The binder covered a helix on the target, a DUF1569 domain-containing protein from Flammeovirga, together with the loops on either side. This surface was largely hydrophobic, with several positively charged side chains along it.

Target sequence: MEIIDLVNQLSHYNKPNILLKKKSKVSAVGVDWHLYHSILSINKICEALLISNPNLFMSHFNIKWWIIKMIKKFPRGKAKAPKYVTNFGTIDQVIVDMEIEKSYQLLIDIDQLSTKHYFKHFVFGDLPLNDAKKLMMIHTQHHIDIIEDIIRN

Starting 76-residue minibinder: MYSFDDLSDDEKEDAIEILDDYFDDYGFSGSFDEEELEEFFELFSKYVSGEISKSEFIDELANNGLFPYAKIFLRQ

The predicted pose of the binder on its target:
């Protein structure tokens, strides 16, 4: 499975009746948040890869990333990430479509990069191209699984 | 690949933190202690290296009193 397949799957959730769905037992935020957060995260990682200087990449071992990479899932525990502020306006179908269209081009653009282009993750450190792709896969699948739990009858 | 003894104290704390987050997802209370972490790390390293299969890894976790942690891997 490739990142593009997950973006196509995210695109399937971009419908007004699905975007509005919430299930507090599953997540404090709704489908719209998970979808938009996922696509923004893909795009931010791709943009960081594209502007990175591969000569500045510093490889190092990170035990948390190693465990996540081997398990191939993020845990769903209480958020340790910064609280997302939602006062930047609404998340609607048009805004999501614009970010999805950006993703398609960015994913093409990163195919040209060398293996030492990197994404600086504040927890995991510098992730080279292949690990950044794995992060995008694992992180996006995590939120897709949450979306599916929200929409499941 | 590092051995367990090569991990710094900070690395051990980070490993406990992330494994505890998975443990919480399955509704288990408690935390890895260092002894449990050592046993888990040794088995997990063998699994990652291909020395043992996934099913062997799960069985060894259960046999060593680490069965709650085996649930992380049972339905993959």
């Amino acid at each position: 499975m490739e990142i593009i397949d997950l973006v196509n799957q995210l695109s399937h959730y971009n419908k007004p009746n699905i975007l509005l769905k919430k299930k507090s037992k599953v997540s404090a935020v709704g489908v719209d948040w998970h979808l938009y957060h996922s696509i923004l995260s893909i795009n931010k990682i791709c943009e960081a890869l594209l502007i990175s200087n591969p000569n500045l990449f510093m490889s190092h071992f990170n035990i948390k990333w190693w465990i996540i990479k081997m398990i191939k899932k993020f845990p769903r525990g209480k958020a340790k990430a910064p609280k997302y502020v939602t006062n930047f306006g609404t998340i609607d179908q048009v805004i999501v479509d614009m970010e999805i269209e950006k993703s398609y081009q960015l994913l093409i653009d990163i195919d040209q990069l060398s293996t030492k282009h990197y994404f600086k993750h504040f927890v995991f450190g510098d992730l080279p191209l292949n690990d950044a792709k794995k992060l995008m896969m694992i992180h996006t699948q995590h939120h897709i699984d949450i979306i599916e739990d929200i929409i499941r009858n | 690949m590092y051995s367990f003894d090569d991990l710094s104290d900070d690395e051990k704390e980070d490993a406990i933190e992330i494994l505890d987050d998975y443990f919480d997802d399955y509704g288990f209370s408690g935390s890895f202690d260092e002894e449990e972490l050592e046993e888990f790390f040794e088995l997990f390293s063998k699994y990652v290296s291909g020395e043992i299969s996934k099913s062997e890894f799960i069985d060894e976790l259960a046999n060593n009193g680490l069965f709650p942690y085996a649930k992380i891997f049972l339905r993959q």

All structures and binding effects described here were computational predictions, with no experimental measurement behind them. Each step made swaps in the best design so far, called the template, and was compared with it.

The first step modeled D14R+Q76F, which appeared to impair binding severely. Binder D14, in the first helix, had rested against target K64, while Q76, at the chain's end, grazed target I71 and K73. The variant had no reliable pose. Arginine beside a lysine may have been repulsive, but the swaps were not tested separately.

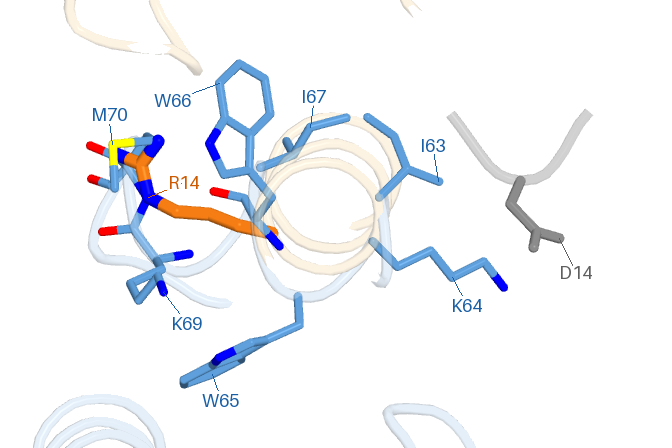
D14R, laid onto the earlier pose near target K64 and I67, with the old side chain gray, the new one orange and target residues blue. The close-ups each come from a single predicted structure, whose polar contacts are dashed; the discussion ignores those that don't recur across predictions.

Predicted affinity for D14P+L19I+D21G fell steeply. These first-helix positions had contacted target K64, I67 and P75, respectively, and again no dependable pose emerged. Proline and glycine both tend to destabilize helices, a plausible cause.

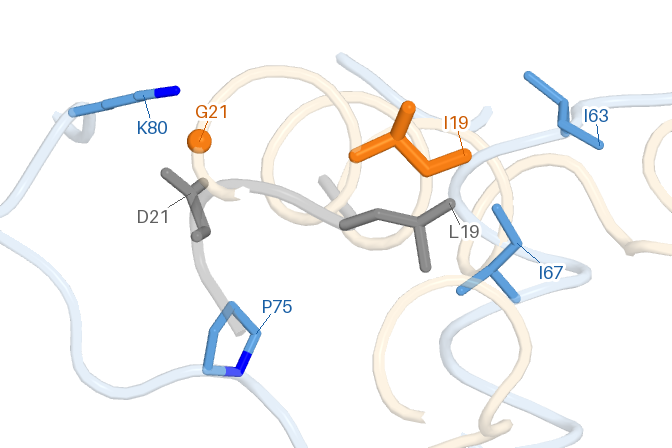
L19I and D21G, laid onto the earlier pose near target I67 and P75.

With Y22L+F44A+Q76M, the binder was expected to bind far better. L22 kept the tyrosine's packing against target I71, K73, F74 and P75, but not its hydrogen bond to the K73 backbone. A44, in the second helix, still met target W66 and M70, and M76 lay against target I71 and K72. Elsewhere, binder D21 gained a salt bridge to target K78, and binder F40 reached target M70. Smaller side chains may have let the helices settle better, though no single swap could be credited. This variant became the template.

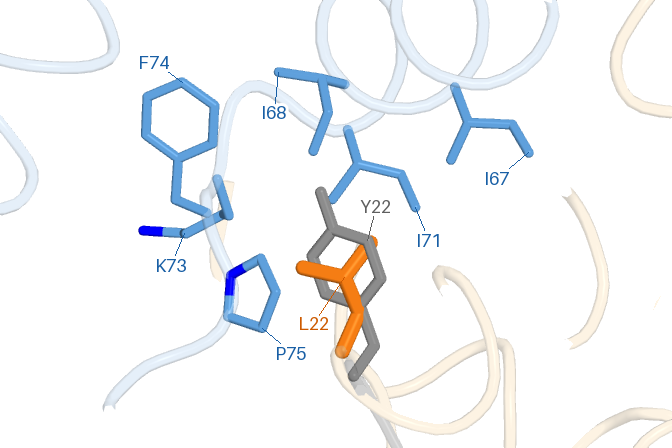
Y22L among target I71, K73, F74 and P75.

E11V+A15M+F73K sharply reduced predicted binding. In the first helix, V11 traded target I63 for F61, and M15 pressed on both, where alanine had only brushed I63 and I67. Binder F73, in the fourth helix, had covered target M70 and I71, whereas lysine scarcely reached M70. The pose shifted, and binder D14, E17 and I18 all lost target K64. Added bulk, or a charge facing a greasy patch, could have been responsible.

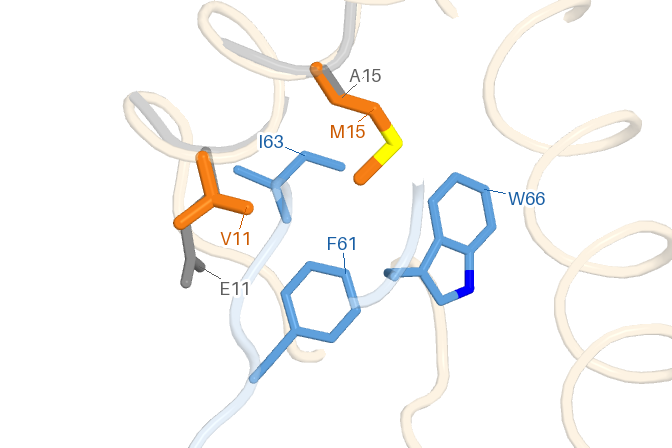
A15M and E11V near target F61 and I63, with the old binder laid onto the new pose.

The modeled interaction of the Y2P variant gained strength over the template. Proline, in the binder's opening loop, packed on target F61 as tyrosine had, and binder A15 replaced E11 against target I63. Its rigid ring may have steadied the loop while still offering a nonpolar face. Y2P was carried forward.

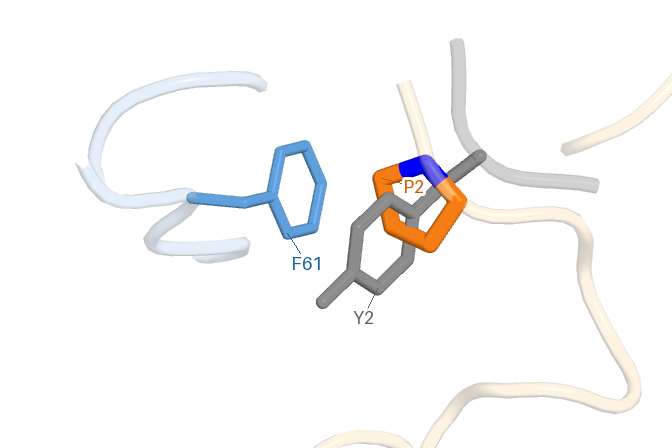
Y2P beside target F61.

The D14E variant was predicted to be a weaker binder than the template. Glutamate kept the negative charge and the contact with target K64, and also reached I63. Despite gains elsewhere, binder I18, L19 and L22 lost target I68, I67 and K73, respectively. The longer side chain perhaps nudged the first helix out of place.

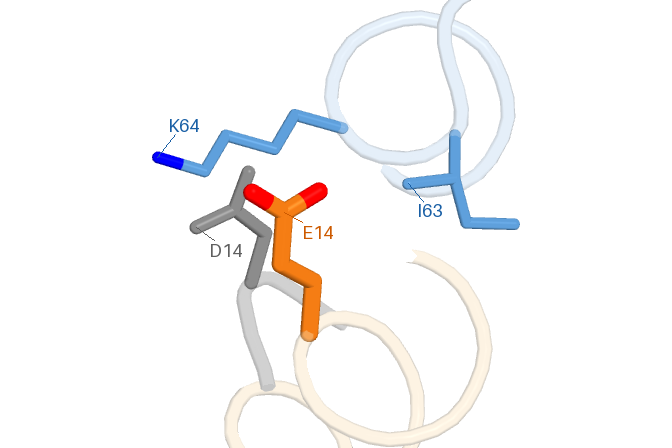
D14E beside target I63 and K64.

In the model, Y26L appeared to leave binding about the same. The first-helix tyrosine had leaned on target K73, while leucine found no steady partner. That contact seemed dispensable, or was offset by new ones such as binder L7 with target F61. The template kept Y26.

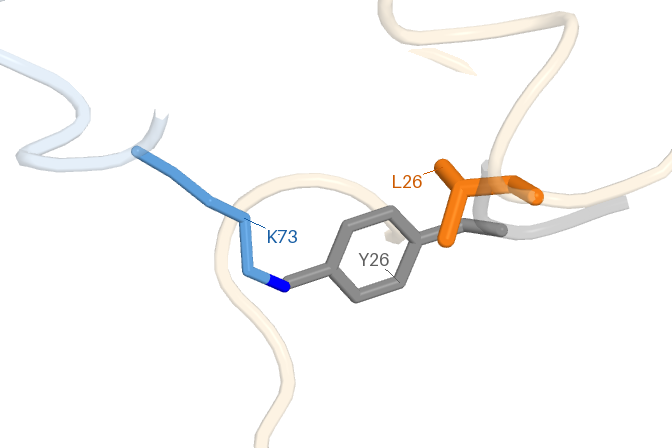
Y26L near target K73.

Predicted affinity for M1W dropped a long way. Methionine at the binder's tip had lain on target F61 and W66, whereas tryptophan left F61 for W66, I67 and M70. Binder F41 lost target W66, and the salt bridge from binder D21 to target K78 disappeared. The large ring may have intruded on surface that the second helix used.

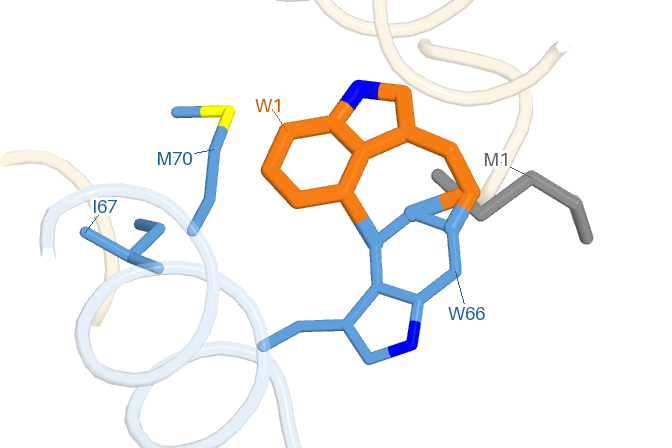
M1W near target W66, I67 and M70, with the old binder laid onto the new pose.

With L22A, the binder was expected to bind about equally well. Leucine had packed on target K73, F74 and P75, while alanine only skimmed I71 and P75. New contacts near the binder's tip, with target F61 and I63, may have compensated. Position 22 apparently did not need bulk, but the template kept leucine.

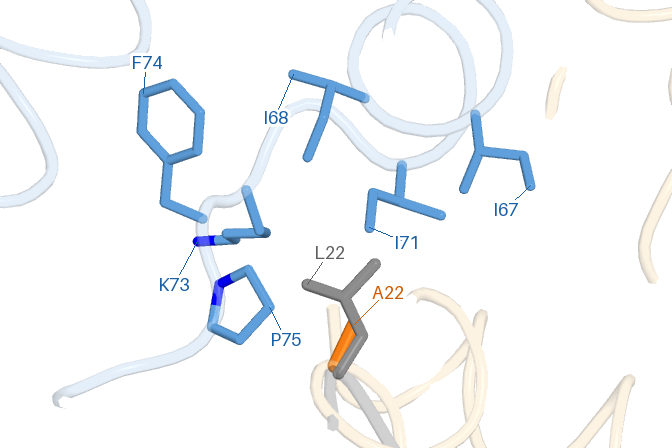
L22A near target I71, K73, F74 and P75.

D14E+F40L+I72N greatly reduced computed binding. The original residues had touched target K64, M70 and I71, respectively, and the variant could not be placed with confidence. D14E had been unfavorable alone. Shrinking F40 and putting polar asparagine against the target's isoleucine may have added to the loss.

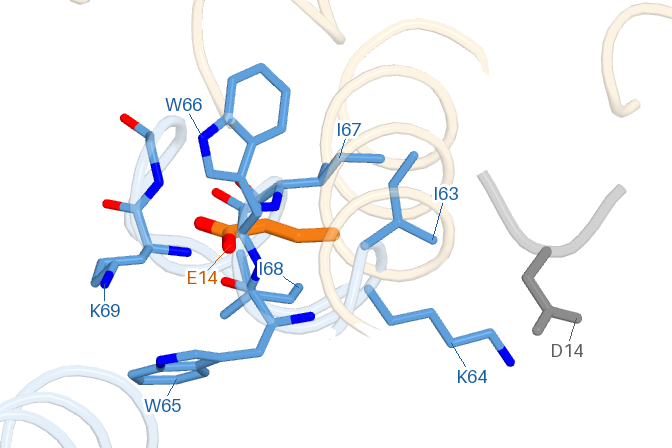
D14E, laid onto the earlier pose near target I63 and K64.

The predicted interaction of P2I+E11Q+A44H lost much strength against the template. I2 touched target W66 as well as F61, while binder M1 lost both. Q11 remained as marginal as glutamate, and H44 kept alanine's partners, target W66 and M70. A looser loop or a larger, more polar ring on this hydrophobic patch might explain the result.

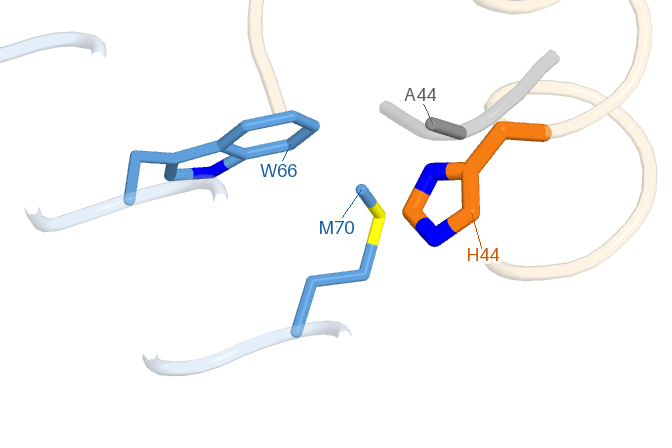
A44H against target W66 and M70.

The M1P+E11Q variant was modeled as a stronger binder than the template. P1 held methionine's contacts with target F61 and W66, and Q11 still only grazed target F61 and I63. Binder I18 gained target P75 and binder L22 gained target I68, although D21 lost its salt bridge. A second proline may have stiffened the tip, but its effect could not be separated from removing the charge at position 11. Both swaps entered the template.

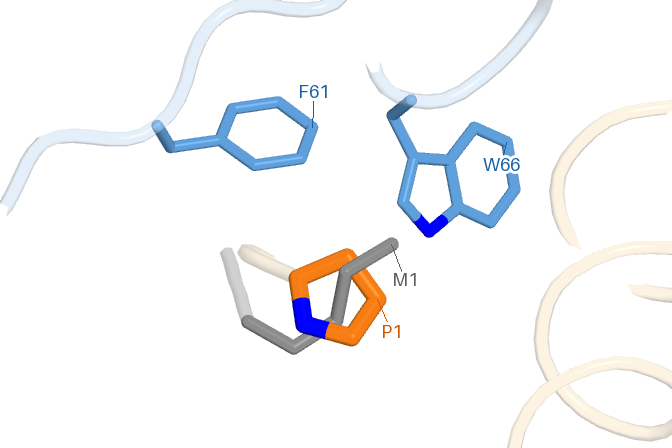
M1P beside target F61 and W66.

Modeling Q11F+L22H+F41W suggested badly impaired binding. L22 had packed on target I68, K73, F74 and P75, and F41 on target I63 and W66. None of the three new rings held a steady contact, and the salt bridge between binder E17 and target K64 vanished. Together they may have been too bulky to fit.

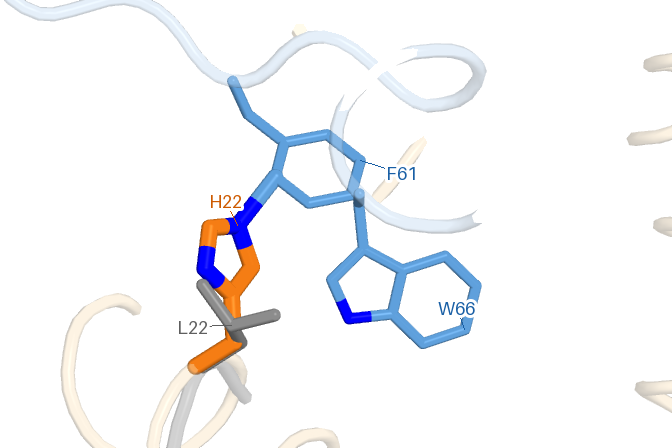
L22H, with target F61 and W66 drawn and the old binder laid onto the new pose.

Predicted affinity for D25T stayed about level. Threonine, in the first helix, preserved aspartate's packing on target P75 and R76 and its hydrogen bond to the R76 backbone. Binder Y26 added a hydrogen bond to the backbone of target F74. The site seemed not to require a negative charge, and the template was unchanged.

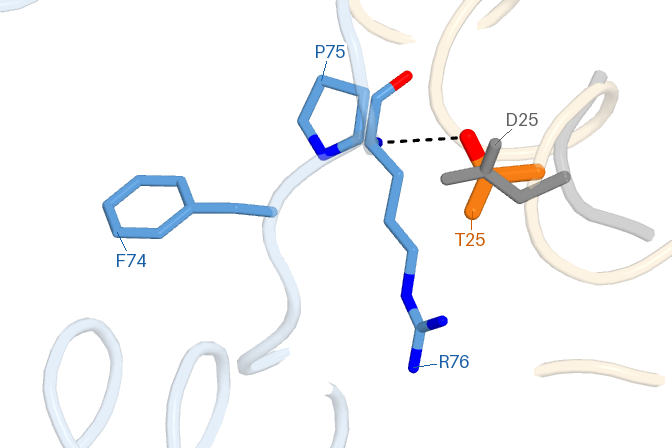
D25T near target F74, P75 and R76.

With L37F+F41Y+E42N in the second helix, binding was expected to be much as before. F37 came just within reach of target I63, Y41 kept target W66 but lost I63, and position 42 still had no steady contact. Binder D21 regained its salt bridge, while binder I72 and F73 lost target I71 and M70, respectively. Gains and losses may have canceled, and the swaps were not kept.

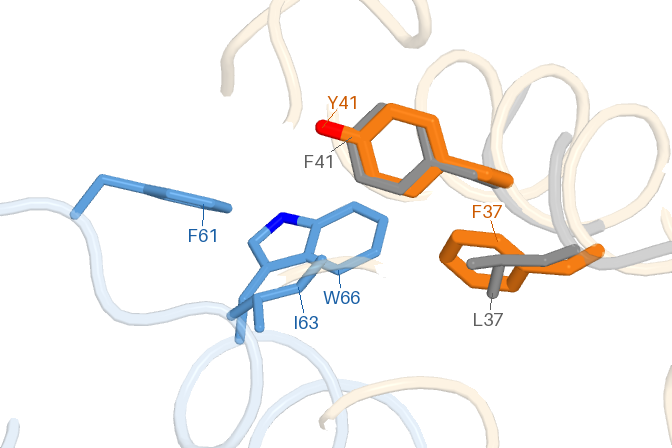
F41Y and L37F near target F61, I63 and W66.

D25T+F32V+L37F left predicted binding essentially as it was. T25 again held aspartate's contacts, and loop position 32 had no steady partner before or after. F37 packed on target I63, which leucine had not, while binder L22 lost target I68. The added packing brought no evident net benefit, and the template stood.

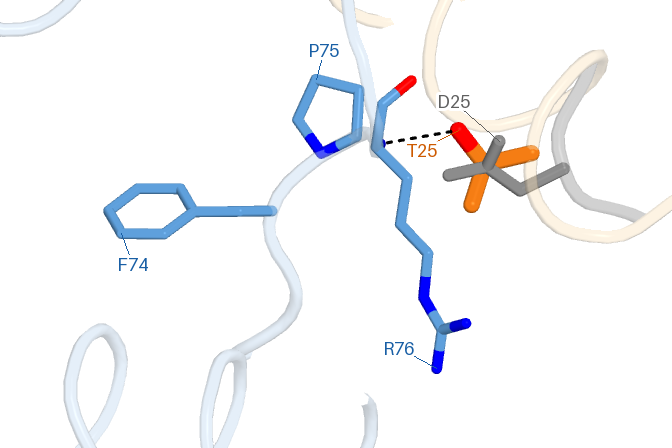
D25T beside target F74, P75 and R76.

The best design overall carried M1P+Y2P+E11Q+Y22L+F44A+Q76M. It had a confidently modeled interface and was predicted to bind far better than the starting design.

Final sequence: PPSFDDLSDDQKEDAIEILDDLFDDYGFSGSFDEEELEEFFELASKYVSGEISKSEFIDELANNGLFPYAKIFLRM

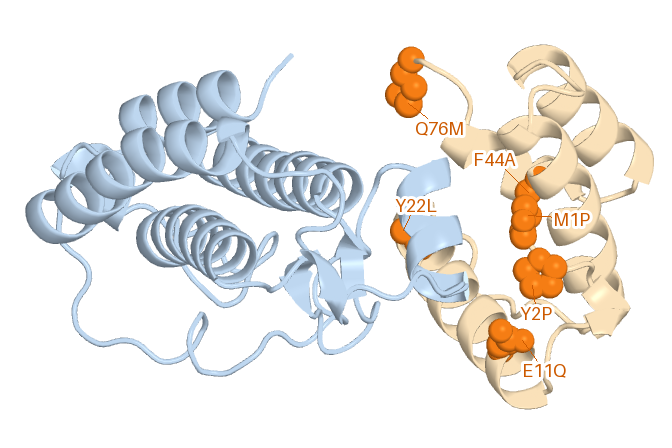
The final complex, with the target pale blue, the binder pale orange and side chains that differ from the start as orange spheres.

The predictions favored close nonpolar coverage of the target's helix, flanked by polar contacts. Compact prolines at binder positions 1 and 2 suited target F61 and W66. Binder L7, A15, I18 and L19 covered target I63, I67 and I68, while F40, F41, A44, Y47, V48, I72 and F73 covered target W66, M70 and I71. Short, acidic binder D14 sat against target K64, binder E17 and D24 formed salt bridges with target K64 and K78, and either aspartate or threonine at position 25 bonded to the target's R76 backbone. Position 22 accepted leucine or alanine, and position 26 did not need a ring.

The clearest things to avoid, according to the predictions, were tryptophan at binder position 1 and a longer acid at 14. Combined swaps also argued, less directly, against helix breakers in the first helix, extra bulk at 11, 15 or 44, and polar residues at 72 and 73.